# Mutating a nanobody against a Clostridium scindens Hpt domain protein

The target was an Hpt domain-containing protein from Clostridium scindens.

Target sequence: MSVQEFYESIGVNYTDVLRRLGSEKFIEKYLKKMLDDGNYDILRQAVEKGDFPEAFRASHTLKGICLNLGLSTLSESSSMLTEELRDDPDGKKVRELFAKVEDDYKNITEGIRNILL

Starting nanobody, numbered sequentially along the chain: QVQLQESGGGLVQAGGSLRLSCAASGISISDLALAWYRQTPGKQRERIAIILIGNFTDYVDSVKGRFTISRDDAKNTMYLQMNSLIPEDTAVYYCNLLKLTPRGTKDFWGRGTQVTVSS

Here is the predicted structure of the unmutated complex.
């Protein structure tokens, strides 16, 4: 799977991503770094423990990485979770929103692995 | 209303240093990729540095090792530290915020600040 095919599969115009980030080599490098990023696991564990301040920080960082790379599905779900976590979070709603983040994260990281292999 | 204000430009001798700042209002930079561009008369604006959320950076070869882009999301400001300046660095420097959306990109630009490097 090409980098372009990956972005098309998530409904994102690859030309816009390439214009902003400068080169396909740089995009691939940063996509690799997302696979190695620990914030998803920190988020998952923090939600499980009910540590919502830590969950907020991890969700906010994950959202930022997704926004930079144009990973629109995961940036949307992580944004919704980040906003629930920001102020007086409801634990049931947090778990519902995290389930969406988990699904999107699995989809996105599978797509990235298919580029890099 | 989004506004970007560059500062820190001016006249400097070759070998000198400048630090450019770009203060944003009307938008939070914490969710954005940030860049510095420069333009010399008669040429297209070129991107010379980019900083992503999470502080990953990239530079064009002509400034790599001499220029450092940074961000302070709490102050809603980004910076360009410019060291070992040469006359070829003379240009108008622009800060740029880029928002990637499913329907395309949305750019926000500063008004520019002049940097002049004399020999």
């Amino acid at each position: 799977m090409s980098v372009q095919e990956f972005y098309e599969s998530i409904g994102v115009n690859y030309t816009d991503v390439l214009r902003r980030l400068g080169s396909e080599k740089f995009i691939e490098k940063y996509l690799k770094k997302m696979l190695d990023d620990g914030n998803y696991d920190i988020l998952r564990q923090a939600v499980e423990k009910g540590d919502f301040p830590e969950a907020f920080r991890a969700s906010h960082t994950l959202k930022g990485i997704c926004l930079n790379l144009g990973l629109s599905t995961l940036s949307e779900s992580s944004s919704m979770l980040t906003e629930e976590l920001r102020d007086d979070p409801d634990g049931k709603k947090v778990r519902e929103l995290f389930a969406k983040v988990e699904d999107d994260y699995k989809n996105i990281t599978e797509g990235i692995r298919n580029i890099l292999l | 209303q989004v506004q970007l204000q560059e500062s820190g430009g001016g006249l400097v001798q070759a070998g000198g240093s400048l630090r450019l700042s770009c203060a944003a209002s009307g938008i939070s930079i914490s969710d954005l990729a940030l860049a510095w561009y420069r333009q010399t008369p008669g040429k297209q604006r070129e991107r010379i540095a980019i900083i992503l959320i999470g502080n990953f950076t990239d530079y064009v070869d002509s400034v790599k090792g001499r220029f450092t882009i940074s961000r302070d999301d709490a102050k809603n400001t980004m910076y360009l530290q410019m060291n070992s300046l040469i006359p070829e660095d003379t240009a108008v420097y622009y800060c740029n915020l880029l928002k990637l959306t499913p329907r395309g990109t949305k750019d926000f630009w500063g008004r520019g600040t002049q940097v002049t490097v004399s020999s």

None of these binders was made or assayed, so every structure and binding effect here is a computed prediction.

## K to T at position 106

The binder's K106, in CDR3, had no steady contact with the target. Owing to the change to threonine, the predicted complex strengthened, and this design became the template.

T106 made no steady contact either. Nearby, the binder's L100 picked up packing on target L67 and T105 gained a hydrogen bond to target R20. Binder D31 lost its salt bridge to target K63, and binder N96 its hydrogen bond to R20. The benefit was probably indirect, through how CDR3 sat or through having less positive charge near the target's arginines.

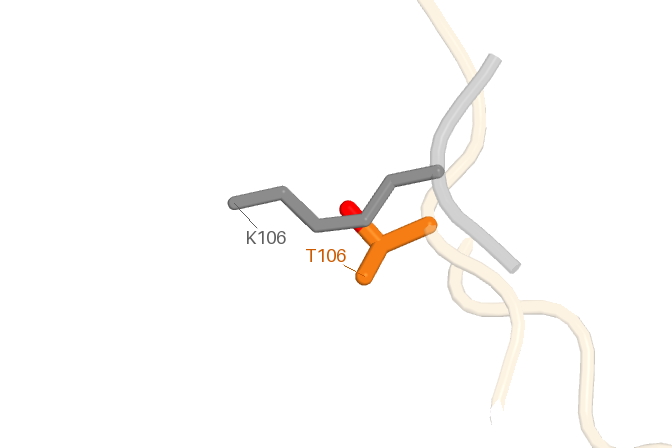
K to T at binder position 106, with the old side chain gray and the new one orange; target residues, blue in these close-ups, are too distant to appear here. Here and below, any dashes link polar atoms that lie close in one sampled model; only those that persist from model to model count as bonds in the text.

## L to W at position 100

L100 in CDR3 packed on target R20 and L67. Checked in silico, tryptophan here looked like a downgrade, and the template stayed as it was.

W100 touched the same residues, but the pose shifted, and the binder's L52 and D58 both came off target F26. The large indole may have fitted only by moving the whole nanobody, at the expense of CDR2.

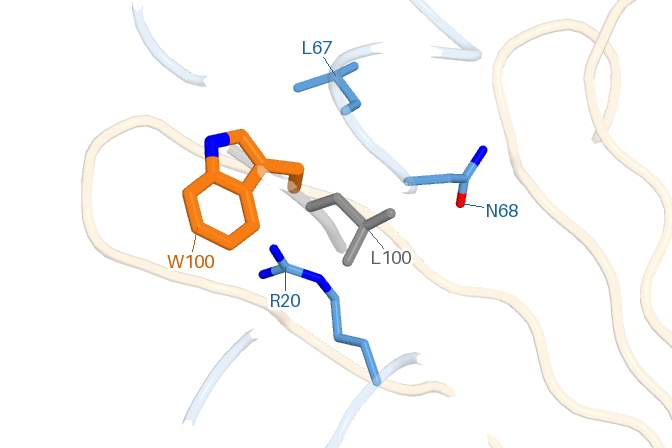
L to W at binder position 100, with target R20, L67 and N68.

## D to T at position 107

D107 in CDR3 formed a salt bridge with target R19. When the threonine variant was set against the template, its predicted binding was indistinguishable, so the mutation was not kept.

T107 had no steady target contact, while binder P102 gained packing on target S75. Either that offset the loss or the bridge was worth little, as is common for ion pairs that compete with water.

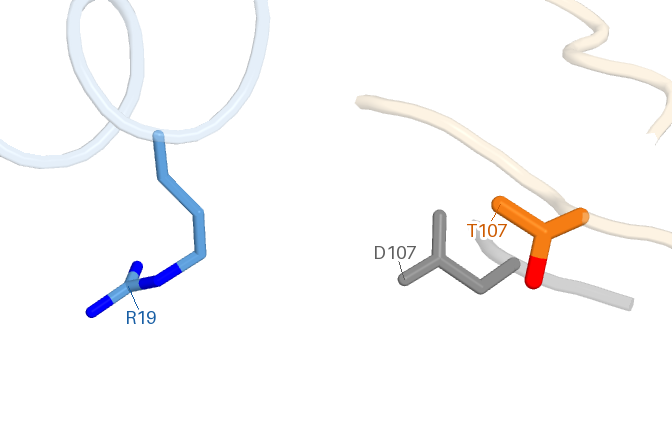
D to T at binder position 107, with target R19.

## D to E at position 58 and T to R at position 101

D58 in CDR2 packed on target F26, and T101 in CDR3 only grazed target L67. The double mutant was predicted to perform better than the template and replaced it.

E58 kept the F26 contact and added a salt bridge to target K29, plausibly because the extra methylene gave its carboxylate the reach. R101 still only grazed L67, but its neighbors engaged: P102 packed on target S75 and made a backbone hydrogen bond to S72, and R103 paired with target E76. Binder F56 lost its packing on target K33. Since the mutations arrived together, neither could be credited alone.

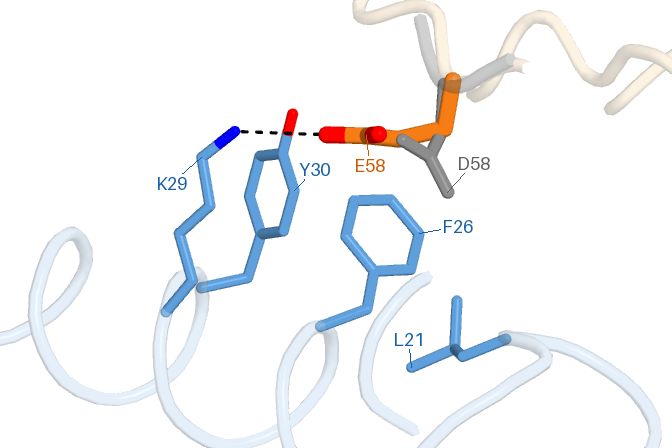
D to E at binder position 58, with target L21, F26, K29 and Y30.

## F to Y at position 56

F56 in CDR2 packed on target Y30. After the mutation to tyrosine, predicted affinity was level with the template, which was retained.

Y56 packed on Y30 in the same way. The added hydroxyl found no steady partner, so the two rings seemed to be doing the same job.

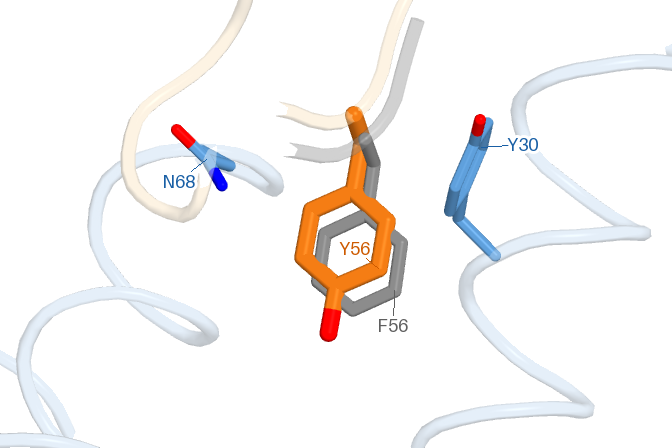
F to Y at binder position 56, with target Y30 and N68.

## L to I at position 100

The template's L100 lay against target R20 and L67. With isoleucine in its place, the modelled complex weakened sharply, and leucine stayed.

The pose shifted, and I100 packed on target V17 and R20, leaving L67. Binder P102 lost its hold on target L67, S72 and S75. Binder A33 and I50 gained packing on R20, and the D31 bridge to K63 returned, evidently without compensating. Isoleucine is the same size as leucine but branches next to the backbone, so shape probably mattered here beyond simple hydrophobicity.

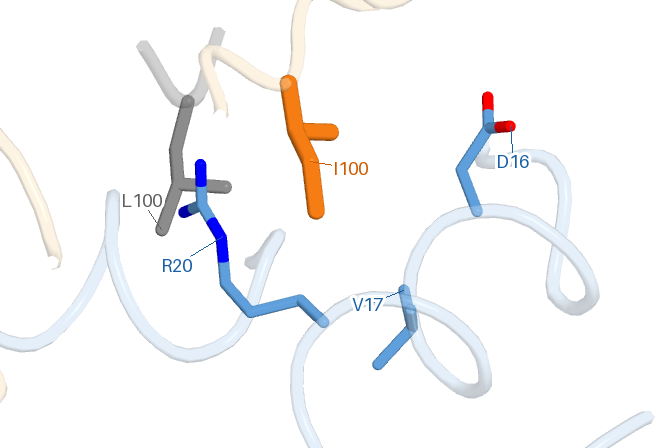
L to I at binder position 100, with the old binder laid onto the new pose and target D16, V17 and R20 drawn.

## L to N at position 32

L32 in CDR1 made no lasting contact with the target. The computed check on asparagine looked like an upgrade, and this design became the template.

N32 did not engage the target either. Elsewhere, the binder's framework residue R47 gained a hydrogen bond to the backbone of target R19, and R101 and G104 made backbone hydrogen bonds to target R20. A polar residue in CDR1 may have let the neighboring CDR3 settle differently, though the contacts did not show how.

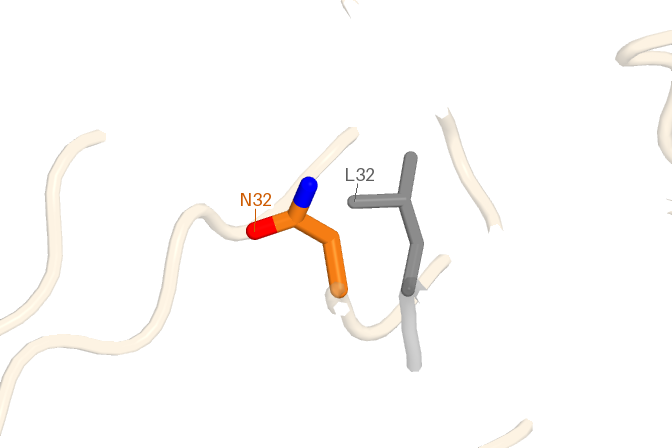
L to N at binder position 32, with no target residue near enough to draw.

## R to Y at position 101

R101 in CDR3 now made a backbone hydrogen bond to target R20. Compared with the template, the tyrosine variant showed essentially the same predicted binding, and arginine was kept.

Y101 lost that bond and merely brushed target L67. This suggested that neither the bond nor a positive charge at this position was essential.

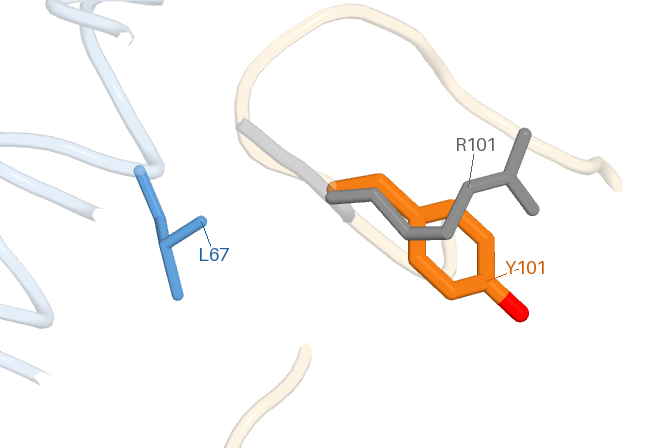
R to Y at binder position 101, with target L67.

## L to M at position 100

The binder's L100 still packed on target R20 and L67. The methionine form performed worse than the template in the prediction and was dropped.

M100 kept both contacts and reached target N68 as well, while binder L98 gained packing on R20. The backbone hydrogen bonds from R101 and G104 to R20 disappeared. Touching more residues was no help, perhaps because a flexible, unbranched chain seated the loop less precisely. With tryptophan and isoleucine also behind, the site appeared to favor leucine's particular shape.

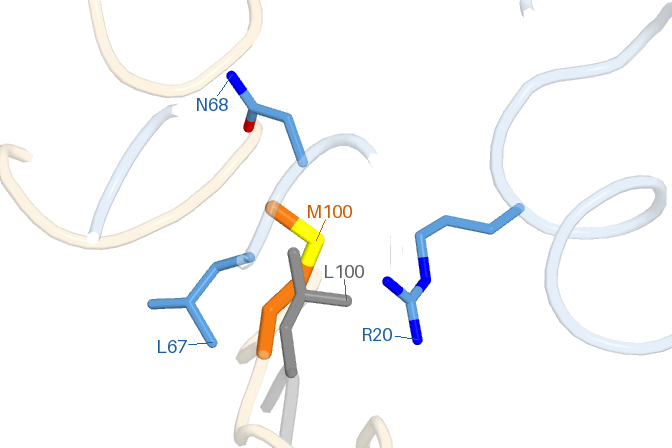
L to M at binder position 100, with target R20, L67 and N68.

## R to V at position 101

The template's R101 contacted target R20 through a backbone hydrogen bond. After the mutation to valine, the binder showed a predicted loss in affinity, so the template stood.

V101 only skimmed target L67, and binder R47 lost its bond to the backbone of target R19. Tyrosine had given up the R20 bond at no cost, so that loss alone was a poor explanation. Valine's branching next to the backbone may have suited this loop less well than arginine or tyrosine did.

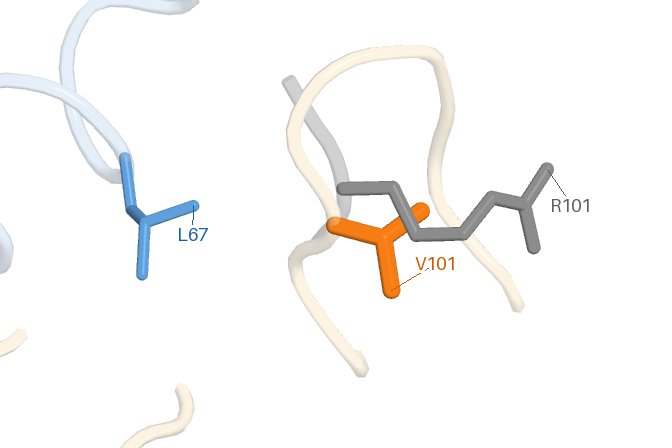
R to V at binder position 101, with target L67.

## D to N at position 107

The binder's D107 was still paired with target R19. With asparagine there, the predicted complex held as before, and the mutation was not carried forward.

N107, similar in shape but uncharged, had no steady contact. As with threonine, the salt bridge seemed dispensable. The backbone bonds from R101 and G104 to target R20 vanished too, which cast doubt on their loss as the reason for the methionine result at position 100.

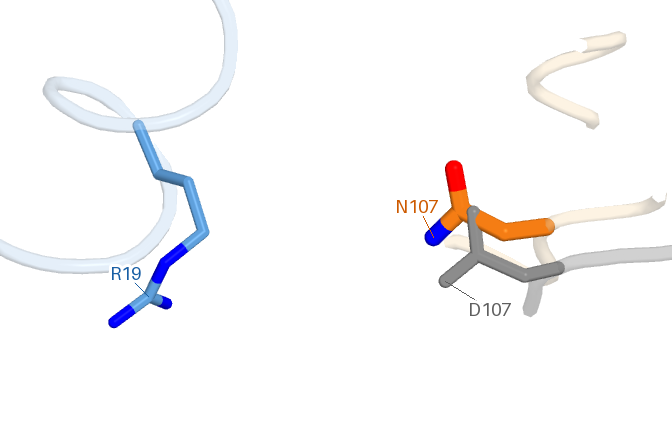
D to N at binder position 107, with target R19.

## T to Y at position 105

T105 in CDR3 hydrogen-bonded to target D16 and R20. In silico, tyrosine looked like a step down in binding, so threonine remained.

Y105 packed on target D16 and R19 and hydrogen-bonded to R19, giving up threonine's bonds. Binder R47 switched its backbone partner from target R19 to L21, and binder L52 gained packing on target Y30. A short hydroxyl side chain probably fitted between D16 and R20 in a way that a long aromatic one could not.

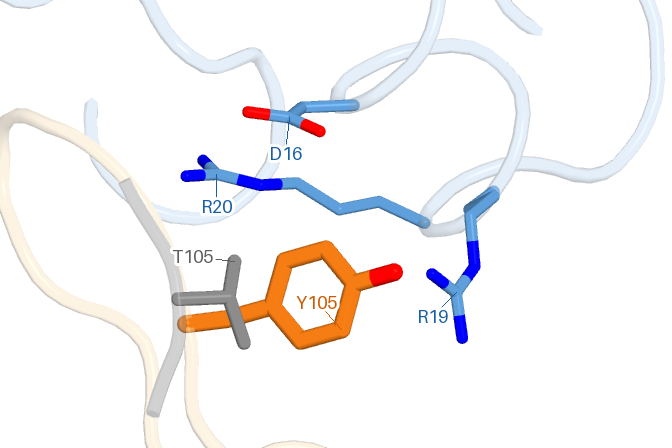
T to Y at binder position 105, with target D16, R19 and R20.

## I to V at position 53 and L to F at position 98

I53 in CDR2 packed on target G64, L67 and N68 and made a backbone hydrogen bond to N68. L98 in CDR3 had no steady contact in this template. Set against it, the double mutant's predicted binding was far inferior, and both mutations were discarded.

The shorter V53 kept G64 and N68 but lost L67. F98 packed on target D16, R19 and R20, with a backbone hydrogen bond to R20. The pose shifted: binder L100 left L67 for D16, F56 came off target Y30, and D31 traded target H60 for K63 and L67. Losing both aliphatic contacts on L67 was a plausible cause, but the trimmed side chain and the added ring could not be judged separately.

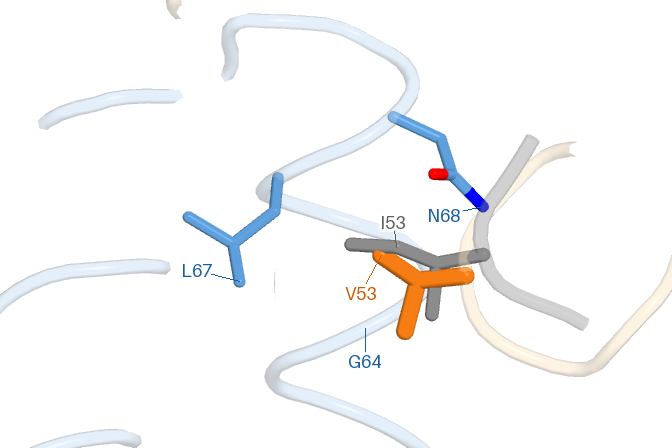
I to V at binder position 53, with target G64, L67 and N68.

## F to D at position 56

The binder's F56 rested on target Y30. The aspartate form was predicted to outperform the template and took its place.

D56 still packed on Y30 and added a salt bridge to target K33, while binder L52 also gained packing on Y30. The ring was apparently unnecessary. Beside this lysine, a carboxylate likely offered a charge match that neither phenylalanine nor tyrosine could.

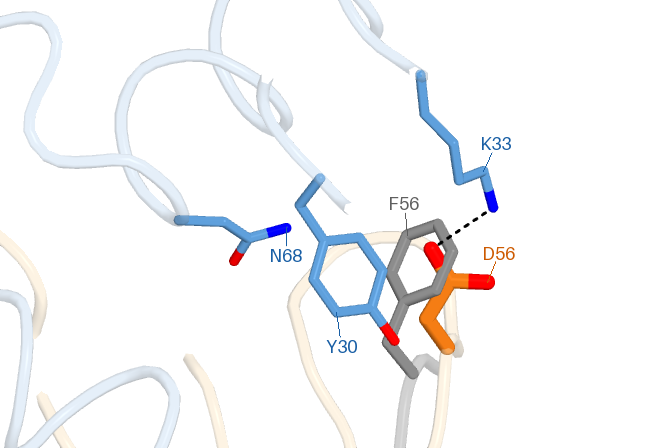
F to D at binder position 56, with target Y30, K33 and N68.

## R to Y at position 103

R103 in CDR3 hydrogen-bonded to the backbone of target I10, packed on S72 and formed a salt bridge with E76. After the mutation to tyrosine, predicted affinity fell below the template's, and arginine stayed.

Y103 lost all of this and just brushed target G11. Binder L52 came off target L21 and E58 off F26, while A33 gained R20 and D31 again swapped H60 for K63 and L67. Arginine's long, charged side chain could serve a backbone carbonyl and a carboxylate at once, which probably anchored the loop tip.

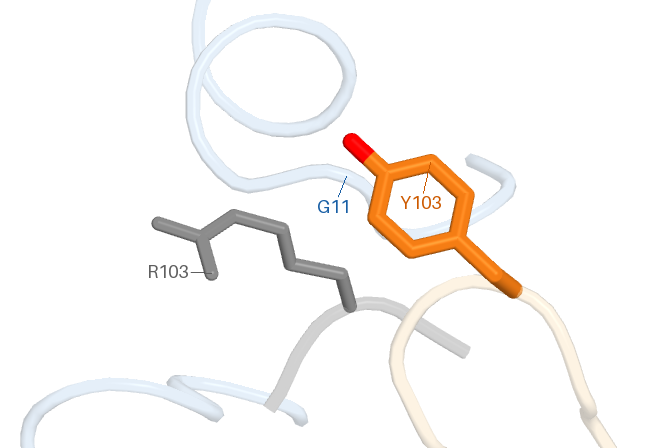
R to Y at binder position 103, with the old binder laid onto the new pose and target G11 drawn.

## T to S at position 57 and G to D at position 104

T57 in CDR2 lightly touched target Y30, and G104 in CDR3 made a backbone hydrogen bond to target R20. Owing to this pair of mutations, the predicted complex weakened greatly, and the template was unchanged.

Neither S57 nor D104 held a steady contact. Binder P102 lost target E76 and L52 lost L21, while L98 gained R20 and D31 once more left H60 for K63 and L67. Glycine allows backbone angles that aspartate disfavors, so a distorted CDR3 turn was plausible, although serine's share remained unknown.

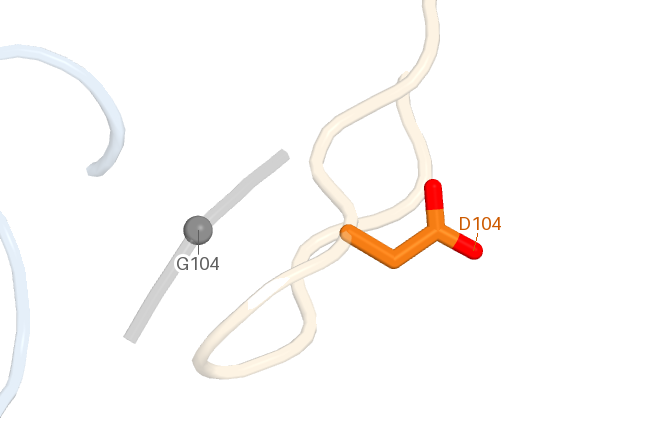
G to D at binder position 104, with the old binder laid onto the new pose and no target residue near enough to draw.

## The best design and what the target wants

The best design carried L to N at position 32, F to D at 56, D to E at 58, T to R at 101 and K to T at 106. It was predicted to bind far better than the starting nanobody, with a confidently modelled interface.

Final sequence: QVQLQESGGGLVQAGGSLRLSCAASGISISDNALAWYRQTPGKQRERIAIILIGNDTEYVDSVKGRFTISRDDAKNTMYLQMNSLIPEDTAVYYCNLLKLRPRGTTDFWGRGTQVTVSS

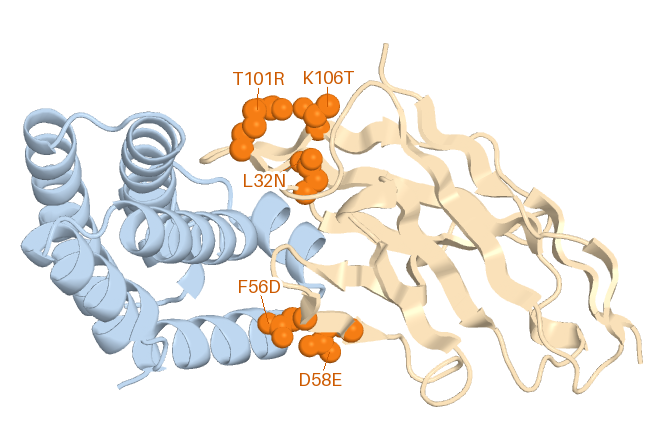
The whole final complex, with the target pale blue, the binder pale orange and the side chains that differ from the start as orange spheres.

The predictions favored aliphatic packing around target L67, with leucine at binder position 100 and the retained I53. Beside it, binder L52 covered target L21, Y30 and N68. They also favored acidic CDR2 residues facing the target's lysines: D56 for K33 and E58 for K29, though E58 was only introduced as part of a pair.

In CDR3, they favored arginine at 103 for target E76 and the I10 backbone, a small hydroxyl side chain at 105 for D16 and R20, and probably glycine at 104. Framework R47 bonded to the backbone of target R19 and R20. Away from direct contact, the neutral polar N32 and T106 helped. Position 107 tolerated losing its charge, and 101 accepted tyrosine.

The changes to avoid, by these predictions, were reshaping L100, putting valine at 101 or tyrosine at 103 or 105, and the paired mutations at 53 and 98 or 57 and 104. New contacts alone were a poor guide: the salt bridge from binder D31 to target K63 kept returning in designs predicted to bind worse, whereas the best design had D31 hydrogen-bonded to H60.